Side-chain replacements in a minibinder against a Zunongwangia lipocalin-like protein

The target was a lipocalin-like domain-containing protein from Zunongwangia. Its site consisted mostly of beta strands bearing aliphatic and aromatic side chains, bordered by loops and acidic residues.

Target sequence: MKKLFLMPMLLVCFLVSSCGSDDDNDPKVSNNLSGTWEVSDVYYEGDANIGEMNYQFIGQSVSFDDYIFVFNNDGTFTSSGAYTAELTMIMNGQEYTIEEAVPYSSVSGNYSIVEDILYFETASEEQEVEIIELSSNRMILNVSGSAALTGGLEGIANVDVMEITLQKQ

Starting binder, 65 residues in three helices: SFEEQVSKKASKMSMMQLNAIKLVLAQLLRIADENPGEYSPEDVEIVRRIYEIFRREIRERERRQ

Co-folded model of the target and the binder:
């Protein structure tokens, strides 16, 4: 299990800075998100038990096809592109590796930020992701922070960690 | 029902999570196909039913886009 909550100690210090003006406590910090961001890493891991089939998995991006998020000042966003993942599965000490393209249709909608939570709303879904790190040029999001995979489906597939890293153009 | 519970959980997941889990389930089915007799047909059928639910949810979201 990846412990994401311990990594971004430096980000907290950035958010509380107030050197000589109110700029650091100002909407400017929340506006760090505005702009065009390229996804540079997708990582996920988990495990499942389906009957007597017990397995662990790790997904790791190995290439990208222009996977982009654009966040606009008016609270709208778009995303498009795709990536290829290397999926490693471990069952009974046997390792199985495959590369698969992960298709991603263009999508648009609205976003908002409240504290360290980024909210997305599109025609097809509403999603909350945790902002692990947000600076002027780098963002790390924890997608597995939603409650969707815990409880009732333990024995199907638990994505324990799902993290994406974006870099501002 | 089991399928209703799975479908309800899938409906709360992001497209990123749905696609990741769909790939995992597809690989499980491939592994079972490549190793006949090593996995319970009942367990493989459960995997297949869950896979179809996730595939259906992804299709439904793509239609709404």
């Amino acid at each position: 299990m990846k412990k994401l909550f311990l990594m971004p100690m430096l980000l907290v210090c950035f958010l509380v800075s107030s050197c000589g003006s109110d700029d650091d406590n100002d909407p400017k910090v929340s506006n760090n998100l505005s702009g065009t961001w390229e996804v540079s890493d997708v990582y996920y891991e988990g495990d499942a038990n389906i009957g007597e089939m017990n397995y662990q998995f790790i997904g790791q991006s190995v290439s990208f096809d222009d996977y982009i998020f654009v966040f606009n000042n008016d609270g709208t966003f778009t995303s498009s592109g795709a990536y290829t993942a290397e999926l490693t599965m471990i069952m009974n000490g046997q390792e199985y590796t495959i590369e698969e393209a992960v298709p991603y249709s263009s999508v648009s909608g609205n976003y908002s930020i409240v504290e360290d939570i980024l909210y997305f709303e599109t025609a097809s879904e509403e999603q909350e992701v945790e902002i692990i790190e947000l600076s002027s040029n780098r963002m790390i999001l924890n997608v597995s922070g939603s409650a969707a995979l815990t409880g009732g489906l333990e024995g199907i597939a638990n994505v324990d960690v799902m993290e994406i890293t974006l870099q501002k153009q | 029902s089991f399928e209703e519970q799975v479908s309800k959980k899938a409906s709360k997941m992001s497209m990123m999570q749905l696609n990741a889990i769909k790939l995992v389930l597809a690989q499980l089915l491939r592994i079972a196909d490549e190793n006949p007799g090593e996995y319970s047909p009942e367990d493989v059928e459960i995997v297949r039913r869950i896979y179809e639910i996730f595939r259906r949810e992804i299709r439904e979201r793509e239609r709404r886009q």

All structures and changes in binding were computed, not measured. Each round altered the baseline, the best binder up to that point.

In round 1, the predicted effect of Phe2Leu on binding was neutral. In helix 1, the phenylalanine had rested on target Ile156, whereas leucine met target Leu153. One hydrophobic contact apparently stood in for another, and the baseline was unchanged.

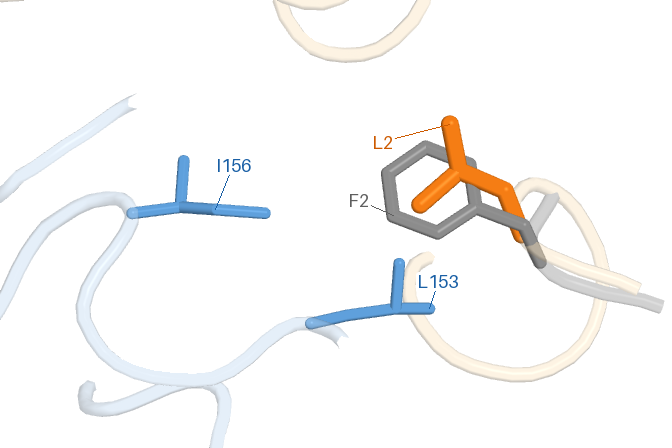
Phe2Leu near target Leu153 and Ile156, with the old side chain gray, the new one orange and target residues blue. Each close-up shows one of several predicted models, with close polar atoms joined by dashes; some don't hold up in repeat predictions, and the text doesn't count them.

With Asp43Glu in place in round 2, modelled binding matched the baseline. This helix 3 position kept its contacts with target Gly51 and Met53 and its hydrogen bond to the backbone of target Glu52. The longer acid also lay against Glu52, but was not retained.

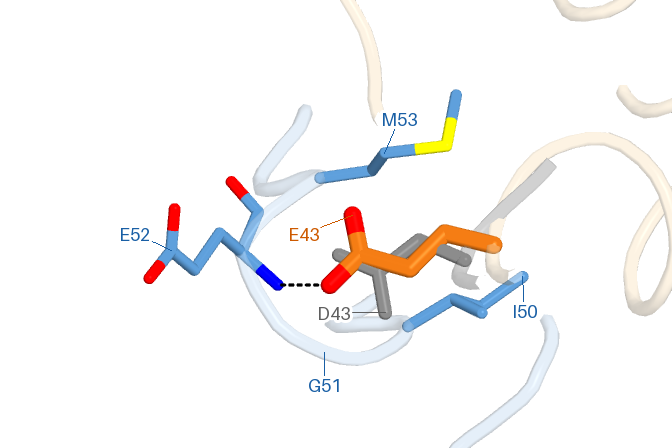
Asp43Glu with target Ile50, Gly51, Glu52 and Met53.

In round 3, Gln17Met was predicted to improve binding. In helix 2, glutamine had touched target Val143, while methionine settled against target Val159 and Met162. A flexible, nonpolar side chain probably suited this hydrophobic patch better than an amide, which is costly to strip of water. Met17 joined the baseline.

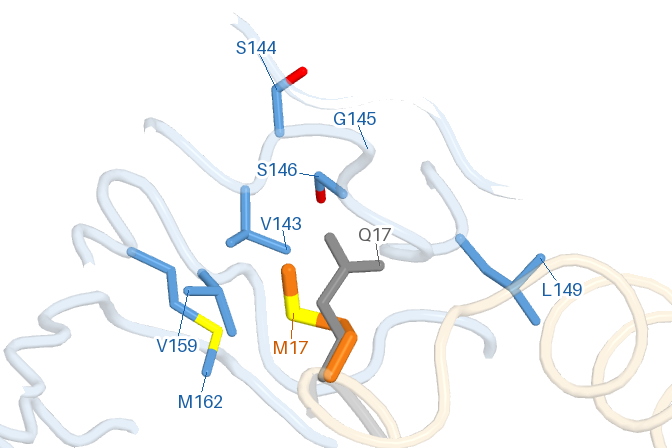
Gln17Met with target Val143, Val159 and Met162.

Round 4 introduced Arg64Gln, and predicted affinity was neither gained nor lost. Near the end of helix 3, glutamine stayed against target Ser124 but lacked arginine's hydrogen bond to that residue's backbone, suggesting that the bond contributed little. Arg64 was kept.

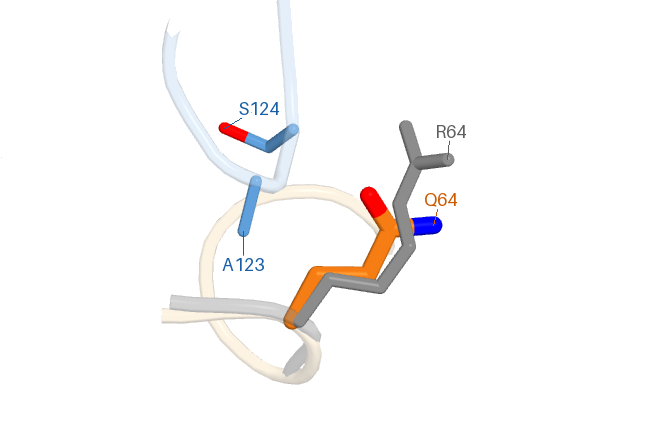
Arg64Gln with target Ala123 and Ser124.

The round 5 replacement, Ile21Tyr, was computed to be favorable for binding. Isoleucine in helix 2 had contacted target Ala157 and Val159. Tyrosine kept both, reached target Leu153 and Asn158, and hydrogen-bonded to the Val159 backbone. Binder Lys9 and Ser14 also gained hydrogen bonds, though binder Leu28 and Ile31 left target Met91. The ring plausibly covered more surface while its hydroxyl satisfied an exposed backbone group. Tyr21 was carried forward.

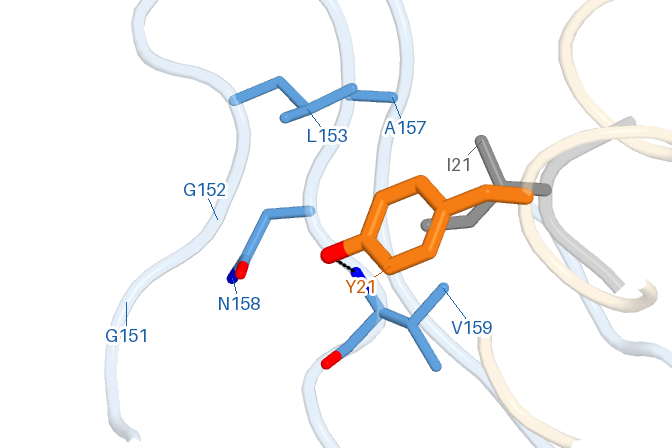
Ile21Tyr with target Leu153, Ala157, Asn158 and Val159.

When Leu28Glu + Ile50Lys entered the binder in round 6, predicted affinity fell. Leu28 in helix 2 had sat among target Ala48, Ile50, Tyr55 and Met89. Glutamate lost Tyr55 but hydrogen-bonded to the backbone of target Asn49 and Ile50. In helix 3, binder Ile50 had only grazed target Leu153, while lysine met target Ile156 and bonded to the backbone of target Gly155. The new bonds may not have repaid the cost of placing charges on hydrophobic surface. Neither replacement was tested alone, and both were discarded.

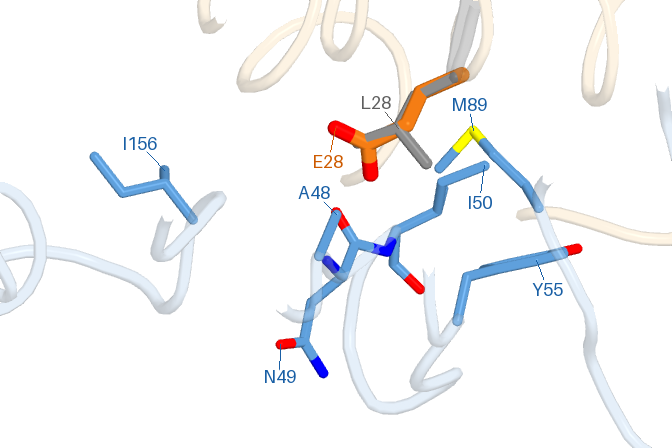
Leu28Glu with target Ala48, Asn49, Ile50, Tyr55 and Met89.

In round 7, the modelled effect of Val47Leu was neutral. Valine in helix 3 had made marginal contact with target Asn49 and Ile50, and leucine reached more fully onto target Ile50 and Ile156. Binder Ser14 lost its hydrogen bond to target Gln127, possibly offsetting the added contact. Val47 stayed.

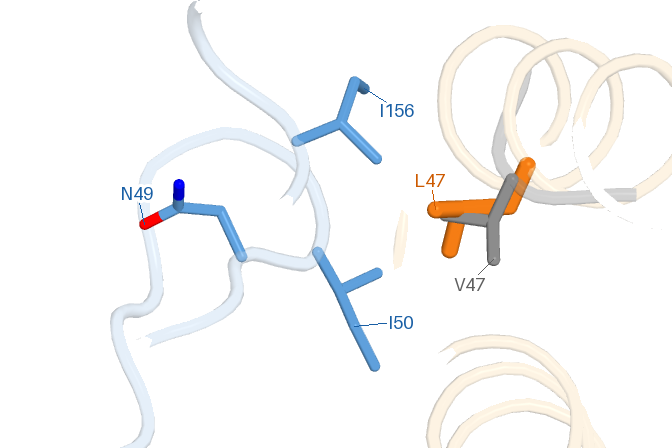
Val47Leu with target Asn49, Ile50 and Ile156.

With Asn19Val + Ile31Leu in round 8, the target was predicted to be engaged less well than by the baseline. Both helix 2 positions kept their partners, target Val102 for position 19 and target Tyr55, Met89 and Tyr96 for position 31. Binder Val24 lost target Met89, and binder Met13 gained target Leu149. These shifts did not clearly explain the decline, and the pair was dropped.

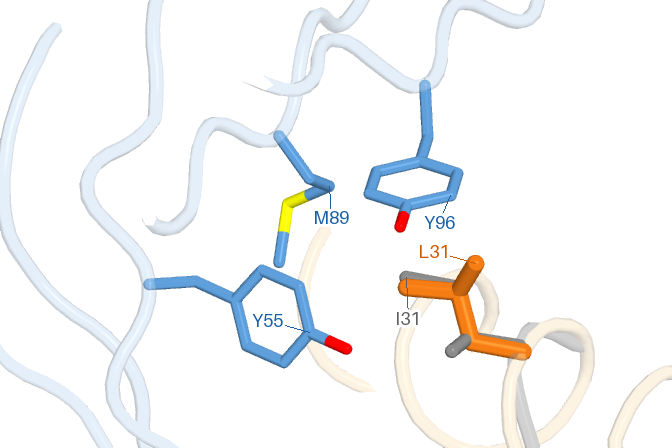
Ile31Leu with target Tyr55, Met89 and Tyr96.

In round 9, Ile31Trp was expected to weaken binding. Tryptophan stayed against target Tyr55 and Tyr96 but exchanged target Met89 for Met91. Along the same helix, binder Ala20 lost target Met162 and binder Gln27 lost target Ile98. The bulky indole may have disturbed how helix 2 lay on the strands, and Ile31 was kept.

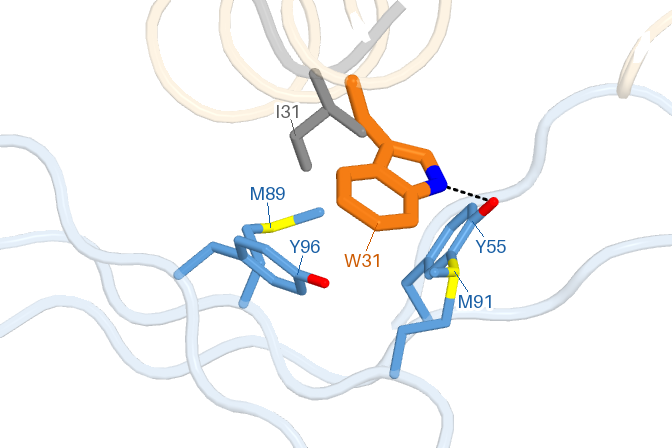
Ile31Trp with target Tyr55, Met89, Met91 and Tyr96.

Lys12Thr, in round 10, brought neither gain nor loss in computed affinity. The helix 1 lysine had only brushed target Gln127, and threonine had no consistent partner. The side chain appeared peripheral, and the baseline stood.

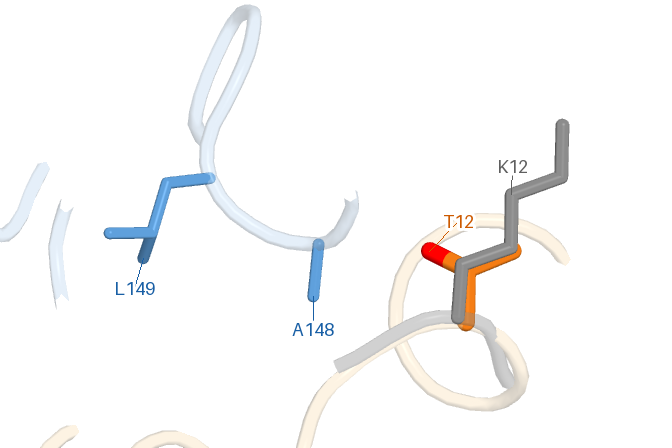
Lys12Thr near target Ala148 and Leu149.

Round 11 tested Ile31Leu alone, with a neutral predicted effect. Leucine held target Tyr55 and Tyr96, although both it and binder Val24 lost target Met89. An aliphatic residue of the same size was thus tolerated, though not adopted. The decline in round 8 therefore pointed to Asn19Val, alone or in combination, perhaps because valine is poorly suited to helices.

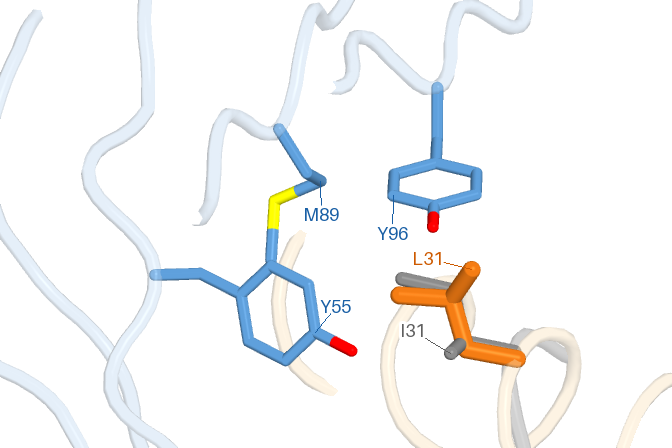
Ile31Leu with target Tyr55, Met89 and Tyr96.

When Asp43Gln was introduced in round 12, predicted affinity held. Aspartate by then lay against target Ile50 and Gly51, and glutamine did the same. The negative charge seemed unnecessary, but removing it offered no advantage, so Asp43 remained.

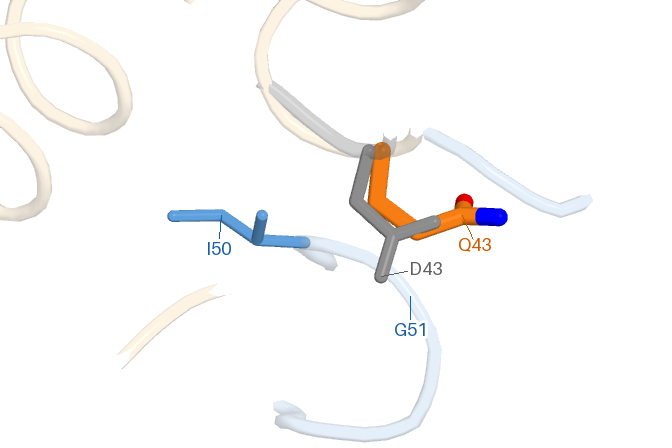
Asp43Gln with target Ile50 and Gly51.

In round 13, the predicted effect of Asn19His + Leu23Asp was favorable. Histidine kept asparagine's contact with target Val102 and added target Pro103. Aspartate, like leucine, lay against target Glu100, but now brought two negative charges together. Binder Met16 gained target Val42 and Tyr83, while it and binder Met17 left target Val143. The imidazole's wider contact and the repositioned Met16 may have outweighed the repulsion, but neither replacement could be credited separately. Both entered the baseline.

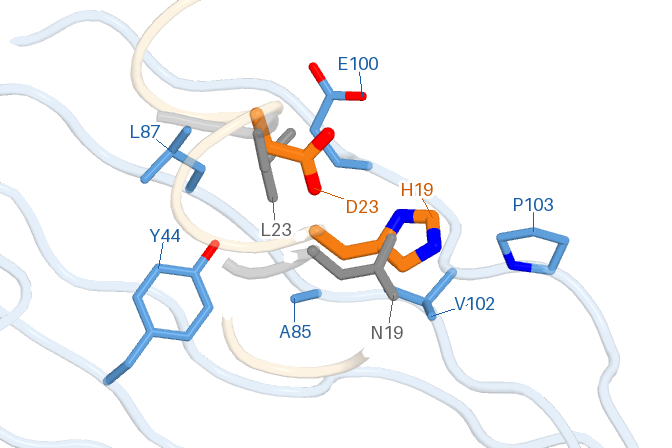
Asn19His + Leu23Asp with target Glu100, Val102 and Pro103.

With Asp43Glu placed in this baseline in round 14, modelled binding was again about the same. Glutamate kept target Gly51 but lost target Ile50, and binder Val24 lost target Met89. The position seemed indifferent to these polar alternatives, and aspartate stayed.

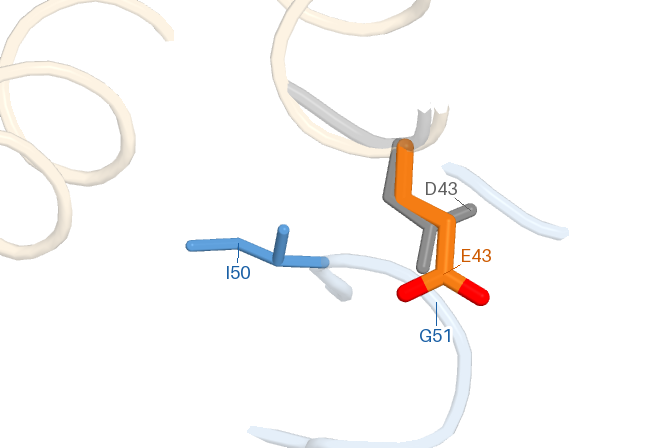
Asp43Glu with target Ile50 and Gly51.

In round 15, Arg64Ala was expected to leave binding as it was. Alanine gave up the hydrogen bond to the backbone of target Ser124 and scarcely reached that residue. As with glutamine, the arginine appeared dispensable, though it was retained.

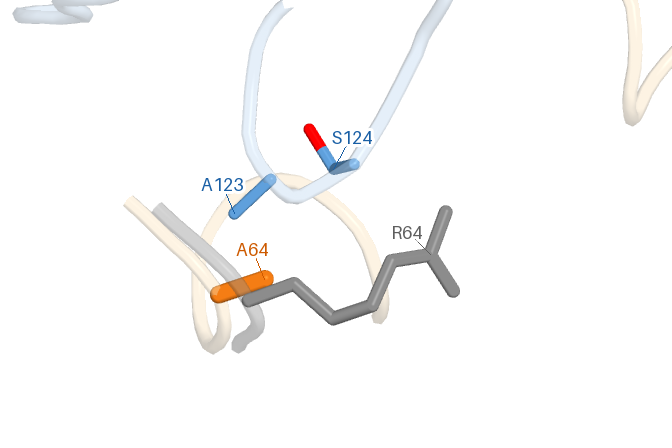
Arg64Ala with target Ala123 and Ser124.

After Lys9Glu in round 16, predicted affinity was essentially unchanged. The helix 1 lysine had hydrogen-bonded to the backbone of target Gly152. Glutamate instead bonded to the backbone of target Thr150 and Leu153 and touched target Leu149. Because backbone offers both donors and acceptors, this loop could plausibly accommodate either charge. Lys9 was kept.

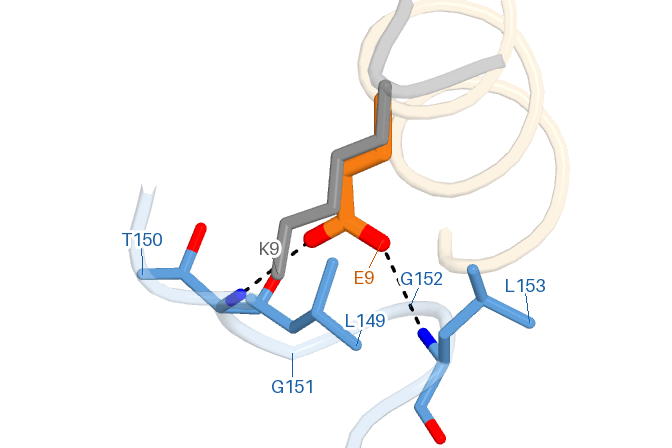
Lys9Glu with target Leu149, Thr150, Gly152 and Leu153.

The best design came from round 13 and carried Gln17Met + Asn19His + Ile21Tyr + Leu23Asp. It was predicted to bind far better than the starting binder, with a confidently modelled interface.

Final binder: SFEEQVSKKASKMSMMMLHAYKDVLAQLLRIADENPGEYSPEDVEIVRRIYEIFRREIRERERRQ

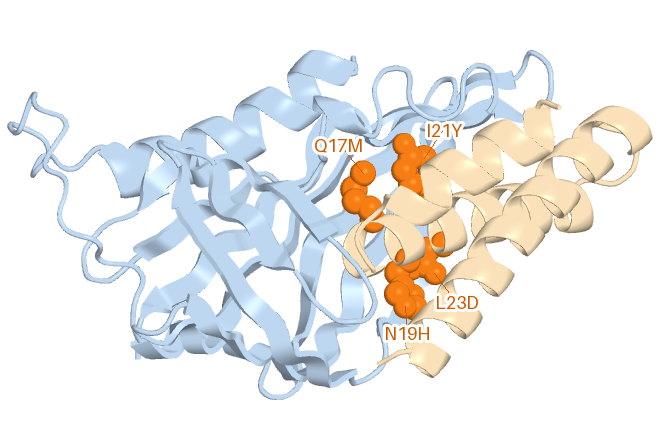
The final complex, with the target pale blue, the binder pale orange and side chains that differ from the start as orange spheres.

Overall, the predictions favored an interface carried by helix 2, where all the retained replacements lay. Binder position 17 was best served by a flexible hydrophobe against target Val159 and Met162, and position 21 by an aromatic ring able to hydrogen-bond to the Val159 backbone. His19, beside target Val102 and Pro103, was favored together with Asp23, which is no evidence that an acid next to target Glu100 helps by itself. Binder Met16, Ala20, Val24 and Leu28 supplied further nonpolar contact, and binder Arg30 and Arg61 formed salt bridges with target Glu100 and Glu125, though none was varied alone.

Position 31 suited a medium-sized aliphatic residue against target Tyr55 and Tyr96. The predictions argued against tryptophan there, against Glu28 together with Lys50, and, less directly, against Val19. Binder positions 2, 9, 12, 43, 47 and 64 tolerated the alternatives tried without predicted gain.